Engineer: The target is ribose-5-phosphate isomerase from Eubacteriales: MNESIKMNGVVSDMKNVLFVCTGNTCRSPMAEALFKSIVEAKGLDNKYTCSSAGVYAFEGDGASFEAIEAMRKYGLDISGHYARVLDIDMIRDAYVVLTMTRDHKRMILDVYPEAADKVFTLKEYAGYSKNDWDISDPFGYGVEVYEDCAEEIETALLRILDKL

The starting minibinder is: SRAEEKERAAELKKEATRARIMAQLLQEAMDRSDEGDEEYKENLAEYEEAMAELEEIDEELYEAKKRGRFP

The predicted pose of the binder on its target:
């Protein structure tokens, strides 16, 4: 009965993890790519899907050059990424919304408090101490800073698998 | 100053985010009501204010992005 399993995994039972940063060109596209890679490697890609958006994005912007280069270190290609502006439907469709910083979380919940039960920072959800919930914006720095950011994201993503 | 411009951009992004999400919620409320209803008219007025604010903010932030060191 493969169609019911496929439909459950794709349509009704897939748990979408939505990653959010400001512009959807640096941190959240890297988080999306890394998460997809991790769930595939763990055999969890029949349960989880993911997406990303920005709280203030220019629709259609590509991922930054430095983000693309940092993902190549992981064998991942995000050069086809297009930035999306976060909207209410994305939040409603998400199983959980994982923001890069506390400020992103507050920006969402200040105007849409109904989502409080599903919006967390990534590191909060991963169980980090409150003083360590922010993943700093690498924008304006070199590829090595993006690589450090990607490593921080990857470490947190591995921890959230136990919480999903 | 440049520090003041950075702080203003951050505040404008917060205001734009609020305005955009509010406009979406108002649009949904209007979709559930009749155009003749007082509630619809009130929501439309608020929607138009949010969209006007967002347009002004988007324009300012777009021009700042163009000045922001990416030739």
């Amino acid at each position: 009965m493969n169609e019911s399993i496929k439909m459950n995994g794709v349509v009704s039972d897939m748990k979408n993890v939505l990653f959010v940063c400001t512009g959807n060109t640096c941190r959240s596209p890297m988080a999306e790519a890394l998460f997809k890679s991790i769930v595939e490697a763990k055999g969890l890609d029949n349960k989880y899907t993911c997406s990303s958006a920005g709280v203030y994005a220019f629709e259609g912007d590509g991922a930054s050059f430095e983000a693309i280069e940092a993902m190549r270190k992981y064998g991942l290609d995000i050069s086809g990424h297009y930035a999306r502006v976060l909207d209410i439907d994305m939040i409603r469709d998400a199983y959980v919304v994982l923001t890069m910083t506390r400020d992103h979380k507050r920006m969402i919940l200040d105007v849409y408090p109904e989502a409080a039960d599903k919006v967390f920072t990534l590191k909060e959800y991963a169980g980090y101490s409150k003083n360590d919930w922010d993943i700093s914006d690498p924008f304006g720095y070199g590829v090595e800073v993006y690589e450090d950011c990607a490593e921080e994201i990857e470490t947190a993503l591995l921890r959230i698998l136990d919480k999903l | 100053s440049r520090a003041e411009e950075k702080e203003r951009a951050a505040e404008l992004k917060k205001e734009a985010t609020r305005a955009r999400i509010m406009a979406q919620l108002l649009q949904e409320a209007m979709d559930r009501s009749d155009e003749g209803d007082e509630e619809y008219k009130e929501n439309l007025a608020e929607y138009e204010e949010a969209m006007a604010e967002l347009e002004e903010i988007d324009e300012e932030l777009y021009e700042a992005k163009k000045r922001g060191r990416f030739p």

Analyst: All structures and effects on binding here are model predictions, with nothing measured.

Engineer: The first edit is L61Y, in the binder's second helix, where the leucine rests against target Y56. What happens?

Analyst: Predicted affinity falls sharply. The variant cannot be placed on the target with confidence, so there are no new contacts to read. Tyrosine may be too bulky for the space beside Y56.

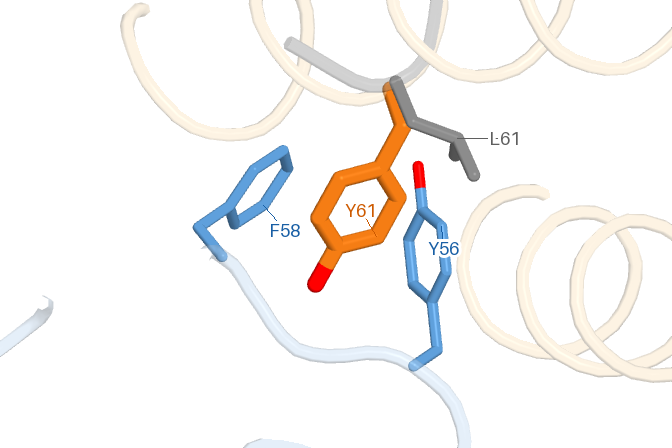
Binder edit L61Y near target Y56 and F58, with the old side chain gray, the new one orange and target residues blue. Throughout, dashed lines are the polar contacts of just the one model drawn; the text counts only contacts that most of the models share.

Engineer: What about R20Y, E28D and F70D together? In the first helix, R20 lies against target V85, and E28 forms a salt bridge with target R92 near the like-charged D89. Loop residue F70 grazes target F139.

Analyst: This variant is expected to be a much weaker binder. No reliable bound arrangement emerges. The shorter aspartate might reach R92 poorly, or the tyrosine might fit badly, but the edits cannot be separated.

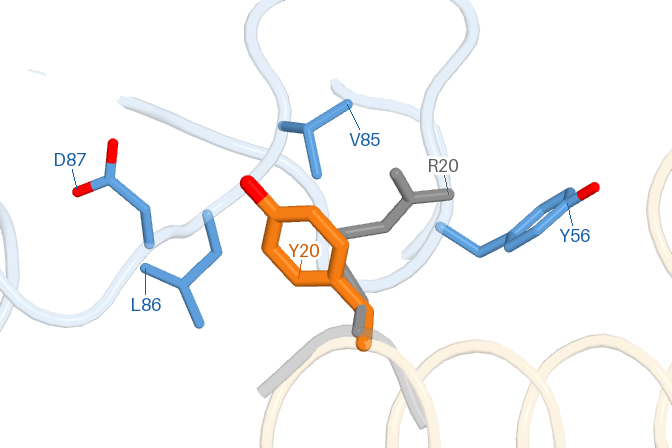
Binder edit R20Y, overlaid on the earlier design's pose, with target Y56, V85, L86 and D87.

Engineer: And E28H alone, replacing that glutamate near target D89 and R92?

Analyst: Predicted affinity is lower. Histidine hydrogen-bonds to R92, but the salt bridge is gone. Binder R32 now sits near the like-charged R92, and binder I21 loses contact with target I88. The negative charge seems worth having despite nearby D89.

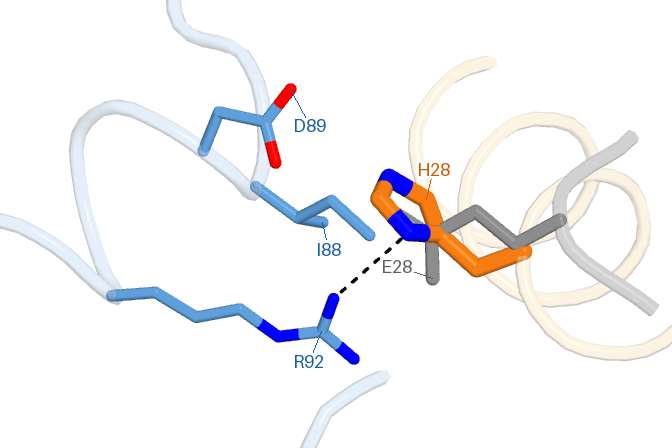
Binder edit E28H with target I88, D89 and R92.

Engineer: In the second helix, D58 hydrogen-bonds to target Y56. How does D58Y fare?

Analyst: It is predicted to impair binding severely, and the binder's placement becomes uncertain. A compact carboxylate is a good acceptor for a tyrosine hydroxyl, and a large ring probably cannot reproduce that geometry.

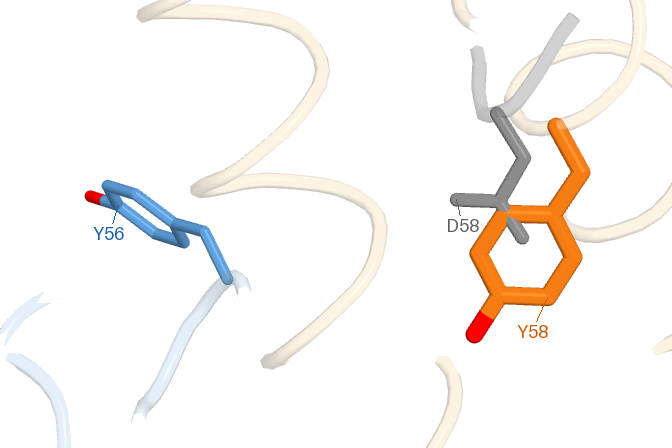
Binder edit D58Y beside target Y56.

Engineer: Take L25F, K65H and F70S. L25 touches target I88 and Y112, K65 meets target F58 and pairs with target D61, and F70 brushes target F139.

Analyst: Predicted affinity is about unchanged, so the starting design remains the incumbent. F25 keeps the same partners, H65 retains F58 and hydrogen-bonds to D61, and S70 still skims F139. Binder R20 adds a hydrogen bond to the backbone of target L86. The replacements appear to do similar jobs, though opposing effects could cancel.

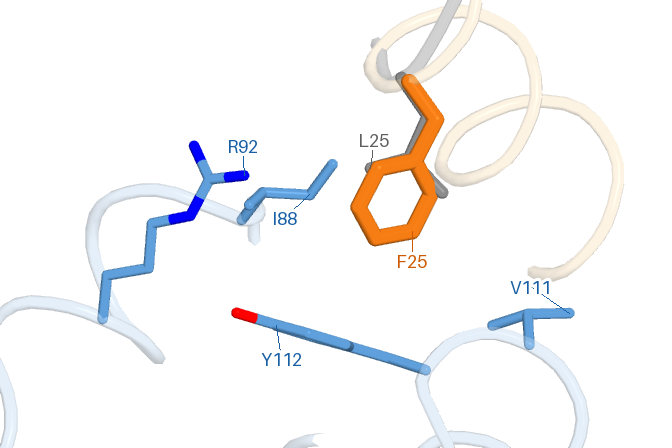
Binder edit L25F with target I88, R92, V111 and Y112.

Engineer: A16, in the first helix, sits against target Y56. What does A16L do?

Analyst: Predicted affinity is far lower, with no dependable model of the complex. Alanine probably lets the helix approach the ring closely, while leucine needs more room than this design offers.

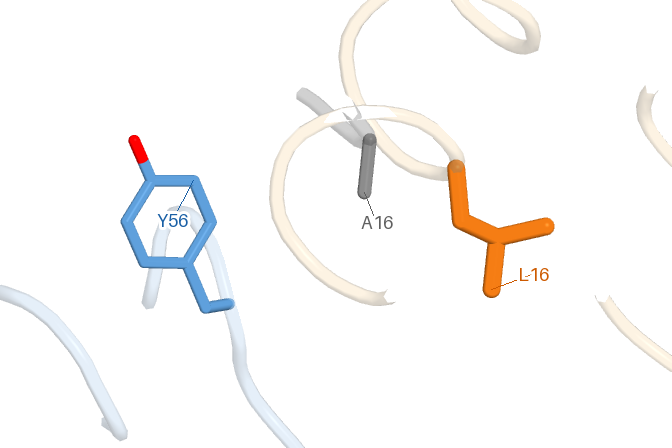
Binder edit A16L beside target Y56.

Engineer: And A16F, putting an aromatic ring where alanine meets target Y56?

Analyst: That too is expected to be a far weaker binder, and its position on the target is unresolved. Aromatic rings can stack, but only given space, so crowding is again a plausible cause.

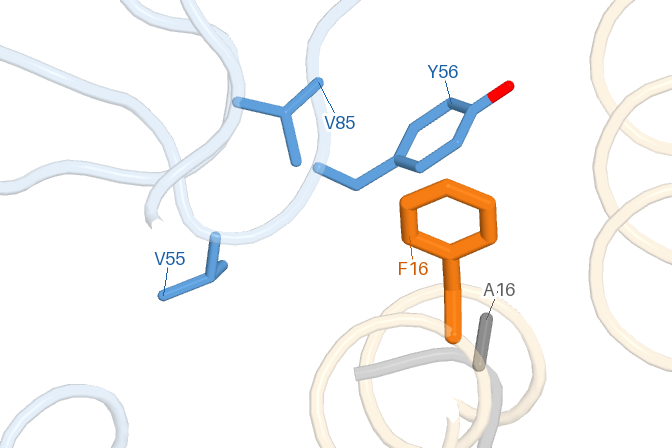
Binder edit A16F with target V55, Y56 and V85.

Engineer: L61I swaps the leucine touching target Y56 for its isomer. What follows?

Analyst: Predicted affinity falls. I61 still touches Y56, but binder D58 loses its hydrogen bond to that tyrosine, and binder K65 loses its packing against target F58. Branching nearer the backbone may shift the second helix. Together with L61Y, this suggests that both shape and size matter.

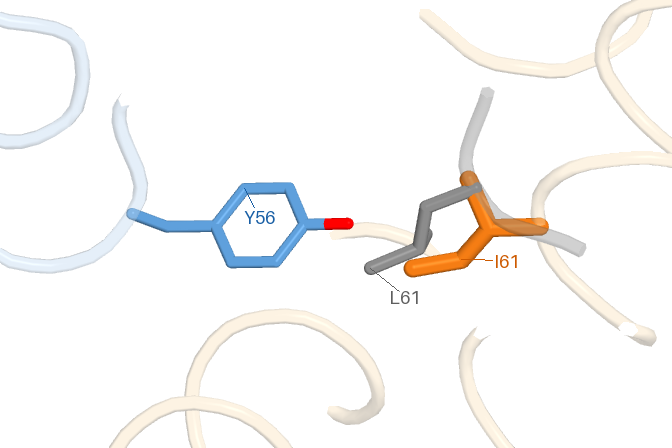
Binder edit L61I beside target Y56.

Engineer: What about R20F by itself, where the arginine lies along target V85?

Analyst: The edit is predicted to impair binding greatly. There is no trustworthy complex to inspect. Arginine offers a flexible stem and hydrogen-bond donors, and a rigid ring supplies neither, which may also bear on the variant containing R20Y.

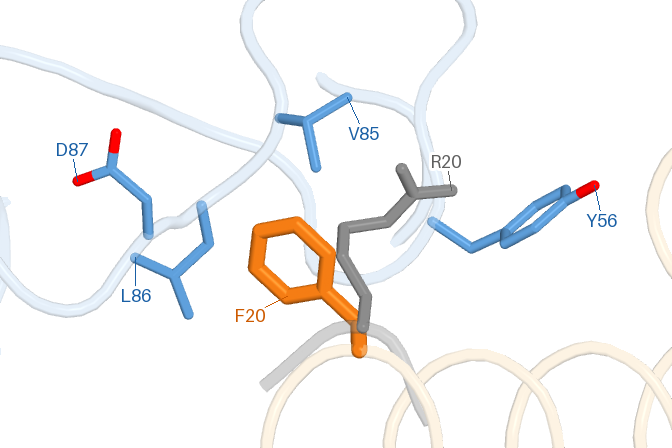
Binder edit R20F, overlaid on the earlier design's pose, with target Y56, V85, L86 and D87.

Engineer: Now I21M, Q24L and E28W. I21 contacts target I88 and V111. Q24 touches target D87 and I88 and hydrogen-bonds to the latter's backbone, while E28 pairs with target R92.

Analyst: Predicted affinity falls a long way, and the binder finds no convincing seat. Leucine cannot make glutamine's side-chain hydrogen bond, and tryptophan cannot make a salt bridge. Either loss could matter, as could the methionine.

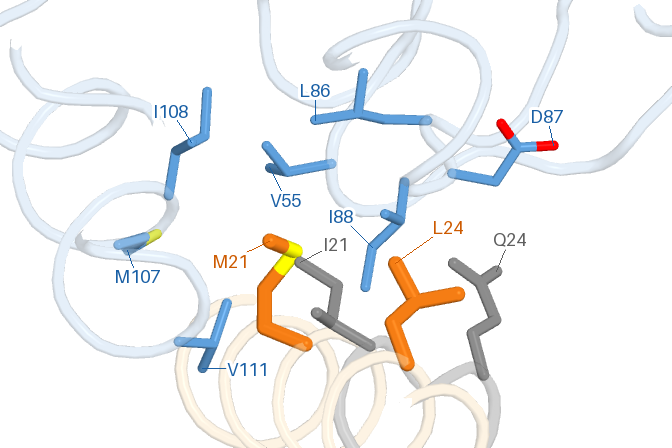
Binder edits I21M and Q24L with target V55, L86, D87, I88, M107, I108 and V111.

Engineer: How about A16E, I57N and Y62A? A16 meets target Y56, I57 only skims it, and Y62 leans on target F58.

Analyst: A much weaker binder is expected, with no clear bound position. A larger, charged residue at 16 would fit the crowding idea, but the other edits remove nonpolar surface and may contribute.

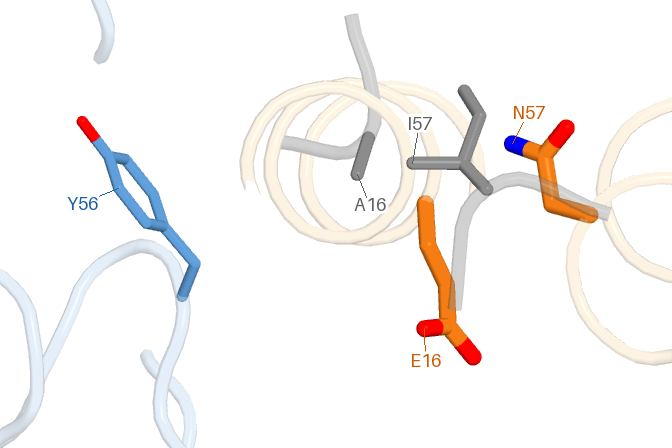
Binder edits A16E and I57N around target Y56.

Engineer: K13, in the first helix, also lies against target Y56. What does K13I give?

Analyst: Predicted affinity rises sharply, and this variant becomes the incumbent. I13 keeps Y56 and also reaches target T22 and M107, while binder F70 comes against Y56. A branched hydrophobic side chain probably suits this largely nonpolar patch better than lysine, whose charge is costly to bury.

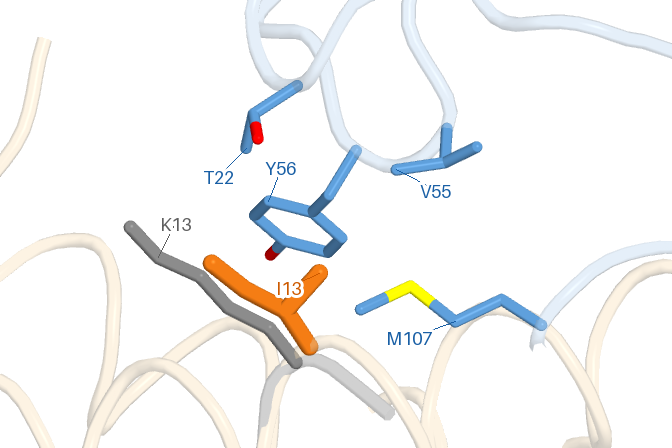
Binder edit K13I with target T22, V55, Y56 and M107.

Engineer: With K13I carried forward, what about I21L, where isoleucine touches target I88 and V111?

Analyst: It is predicted to improve binding, and it joins the incumbent. L21 keeps both partners and adds target D87. Binder R20 hydrogen-bonds to the backbone of target L86, binder L25 reaches V111, and binder K14 pairs with target D103 as it did at the start. Binder I13 lets go of target M107, and binder Q24 of D87. Leucine's shape may seat the first helix better overall.

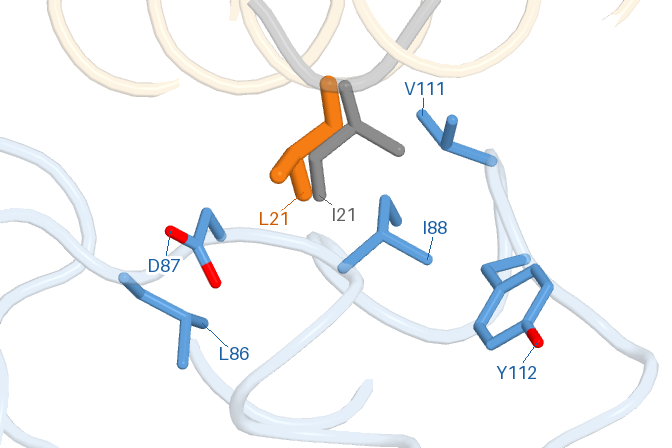
Binder edit I21L with target L86, D87, I88, V111 and Y112.

Engineer: Next come A16I, R20A and R69M. A16 touches target Y56. R20 contacts target V85 and hydrogen-bonds to the target backbone at V55 and L86, and loop residue R69 grazes target F139.

Analyst: Predicted affinity is lower than the incumbent's. I16 still meets Y56, but binder D58 loses its packing against that ring, and neither A20 nor M69 keeps a consistent hold on the target. Losing the arginine's backbone bonds is a likely cost, though it is not isolated. A larger residue at 16 can apparently be accommodated in this setting.

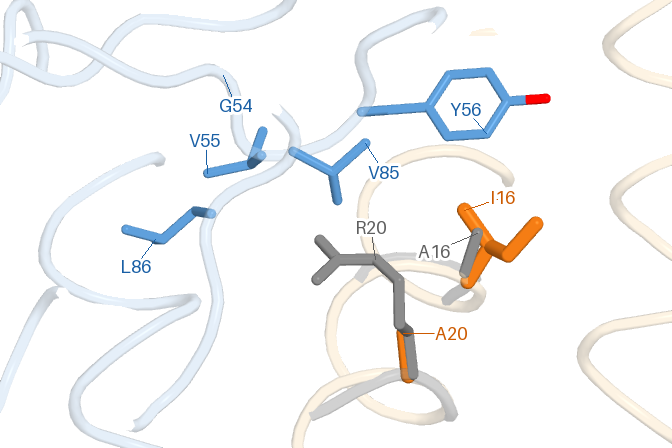
Binder edits R20A and A16I with target G54, V55, Y56, V85 and L86.

Engineer: What of A19L, R69L and F70I? A19, in the first helix, has no lasting target contact. R69 brushes target F139, and F70 rests on target Y56 and F58.

Analyst: Predicted affinity is higher, so all three enter the incumbent. L19 still has no regular partner, L69 only skims F139, and I70 keeps F58 without Y56. These contacts do not explain the gain, and no single edit can be credited.

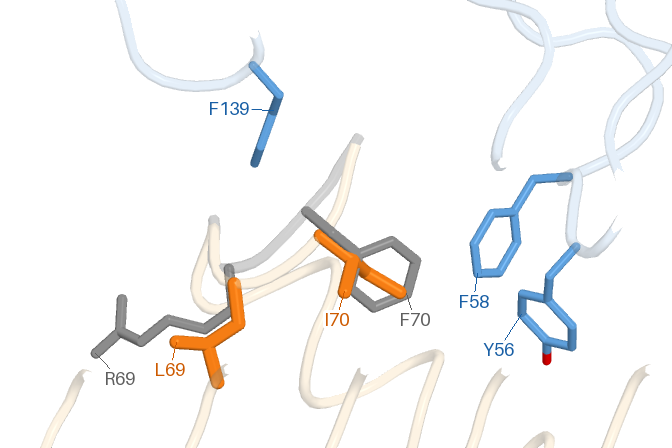
Binder edits F70I and R69L with target Y56, F58 and F139.

Engineer: And Y62R, where the second helix's tyrosine leans on target F58?

Analyst: Predicted affinity holds about level, and the incumbent stays. R62 makes only glancing contact with F58, suggesting that the tyrosine's packing contributes little, perhaps because binder K65 and I70 also cover that ring.

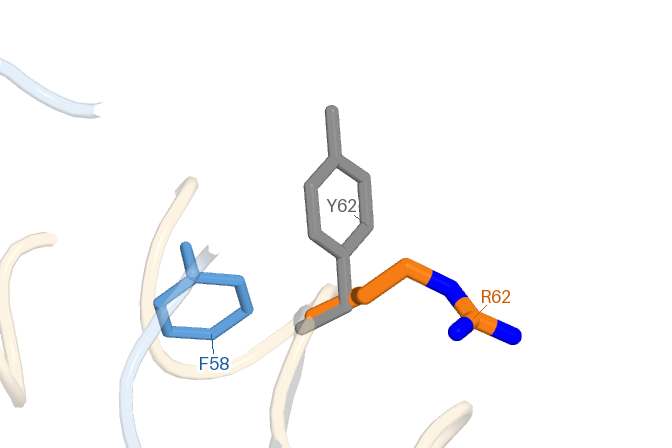
Binder edit Y62R beside target F58.

Engineer: Which design comes out best overall?

Analyst: The one carrying K13I, A19L, I21L, R69L and F70I: SRAEEKERAAELIKEATRLRLMAQLLQEAMDRSDEGDEEYKENLAEYEEAMAELEEIDEELYEAKKRGLIP

Its interface is modelled with confidence, and its predicted affinity is far higher than the starting design's.

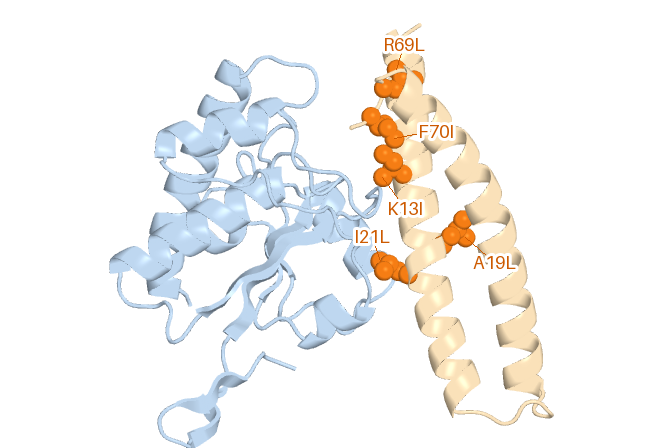
The whole final complex, with the target pale blue, the binder pale orange and side chains that differ from the start as orange spheres.

Engineer: What does this target want from a binder?

Analyst: The predictions favor a close fit around target Y56: a hydrophobic isoleucine at binder position 13, a small alanine at 16, a hydrogen-bonding aspartate at 58 and leucine at 61. Along the first helix, they favor leucine at 21 against target I88 and V111, with a hydrophobic neighbour at 25.

The favored polar residues are binder R20, reaching the target backbone at V55 and L86, and E28, paired with target R92. The best design also keeps backbone hydrogen bonds from binder T17 and Q24 and salt bridges from binder K14 and K65, though no variant isolates their worth. Position 62 and the binder's terminal loop look more permissive.

The predictions argue against added bulk at binder positions 16, 58 and 61, isoleucine at 61, an aromatic ring at 20, and giving up the salt bridge at 28.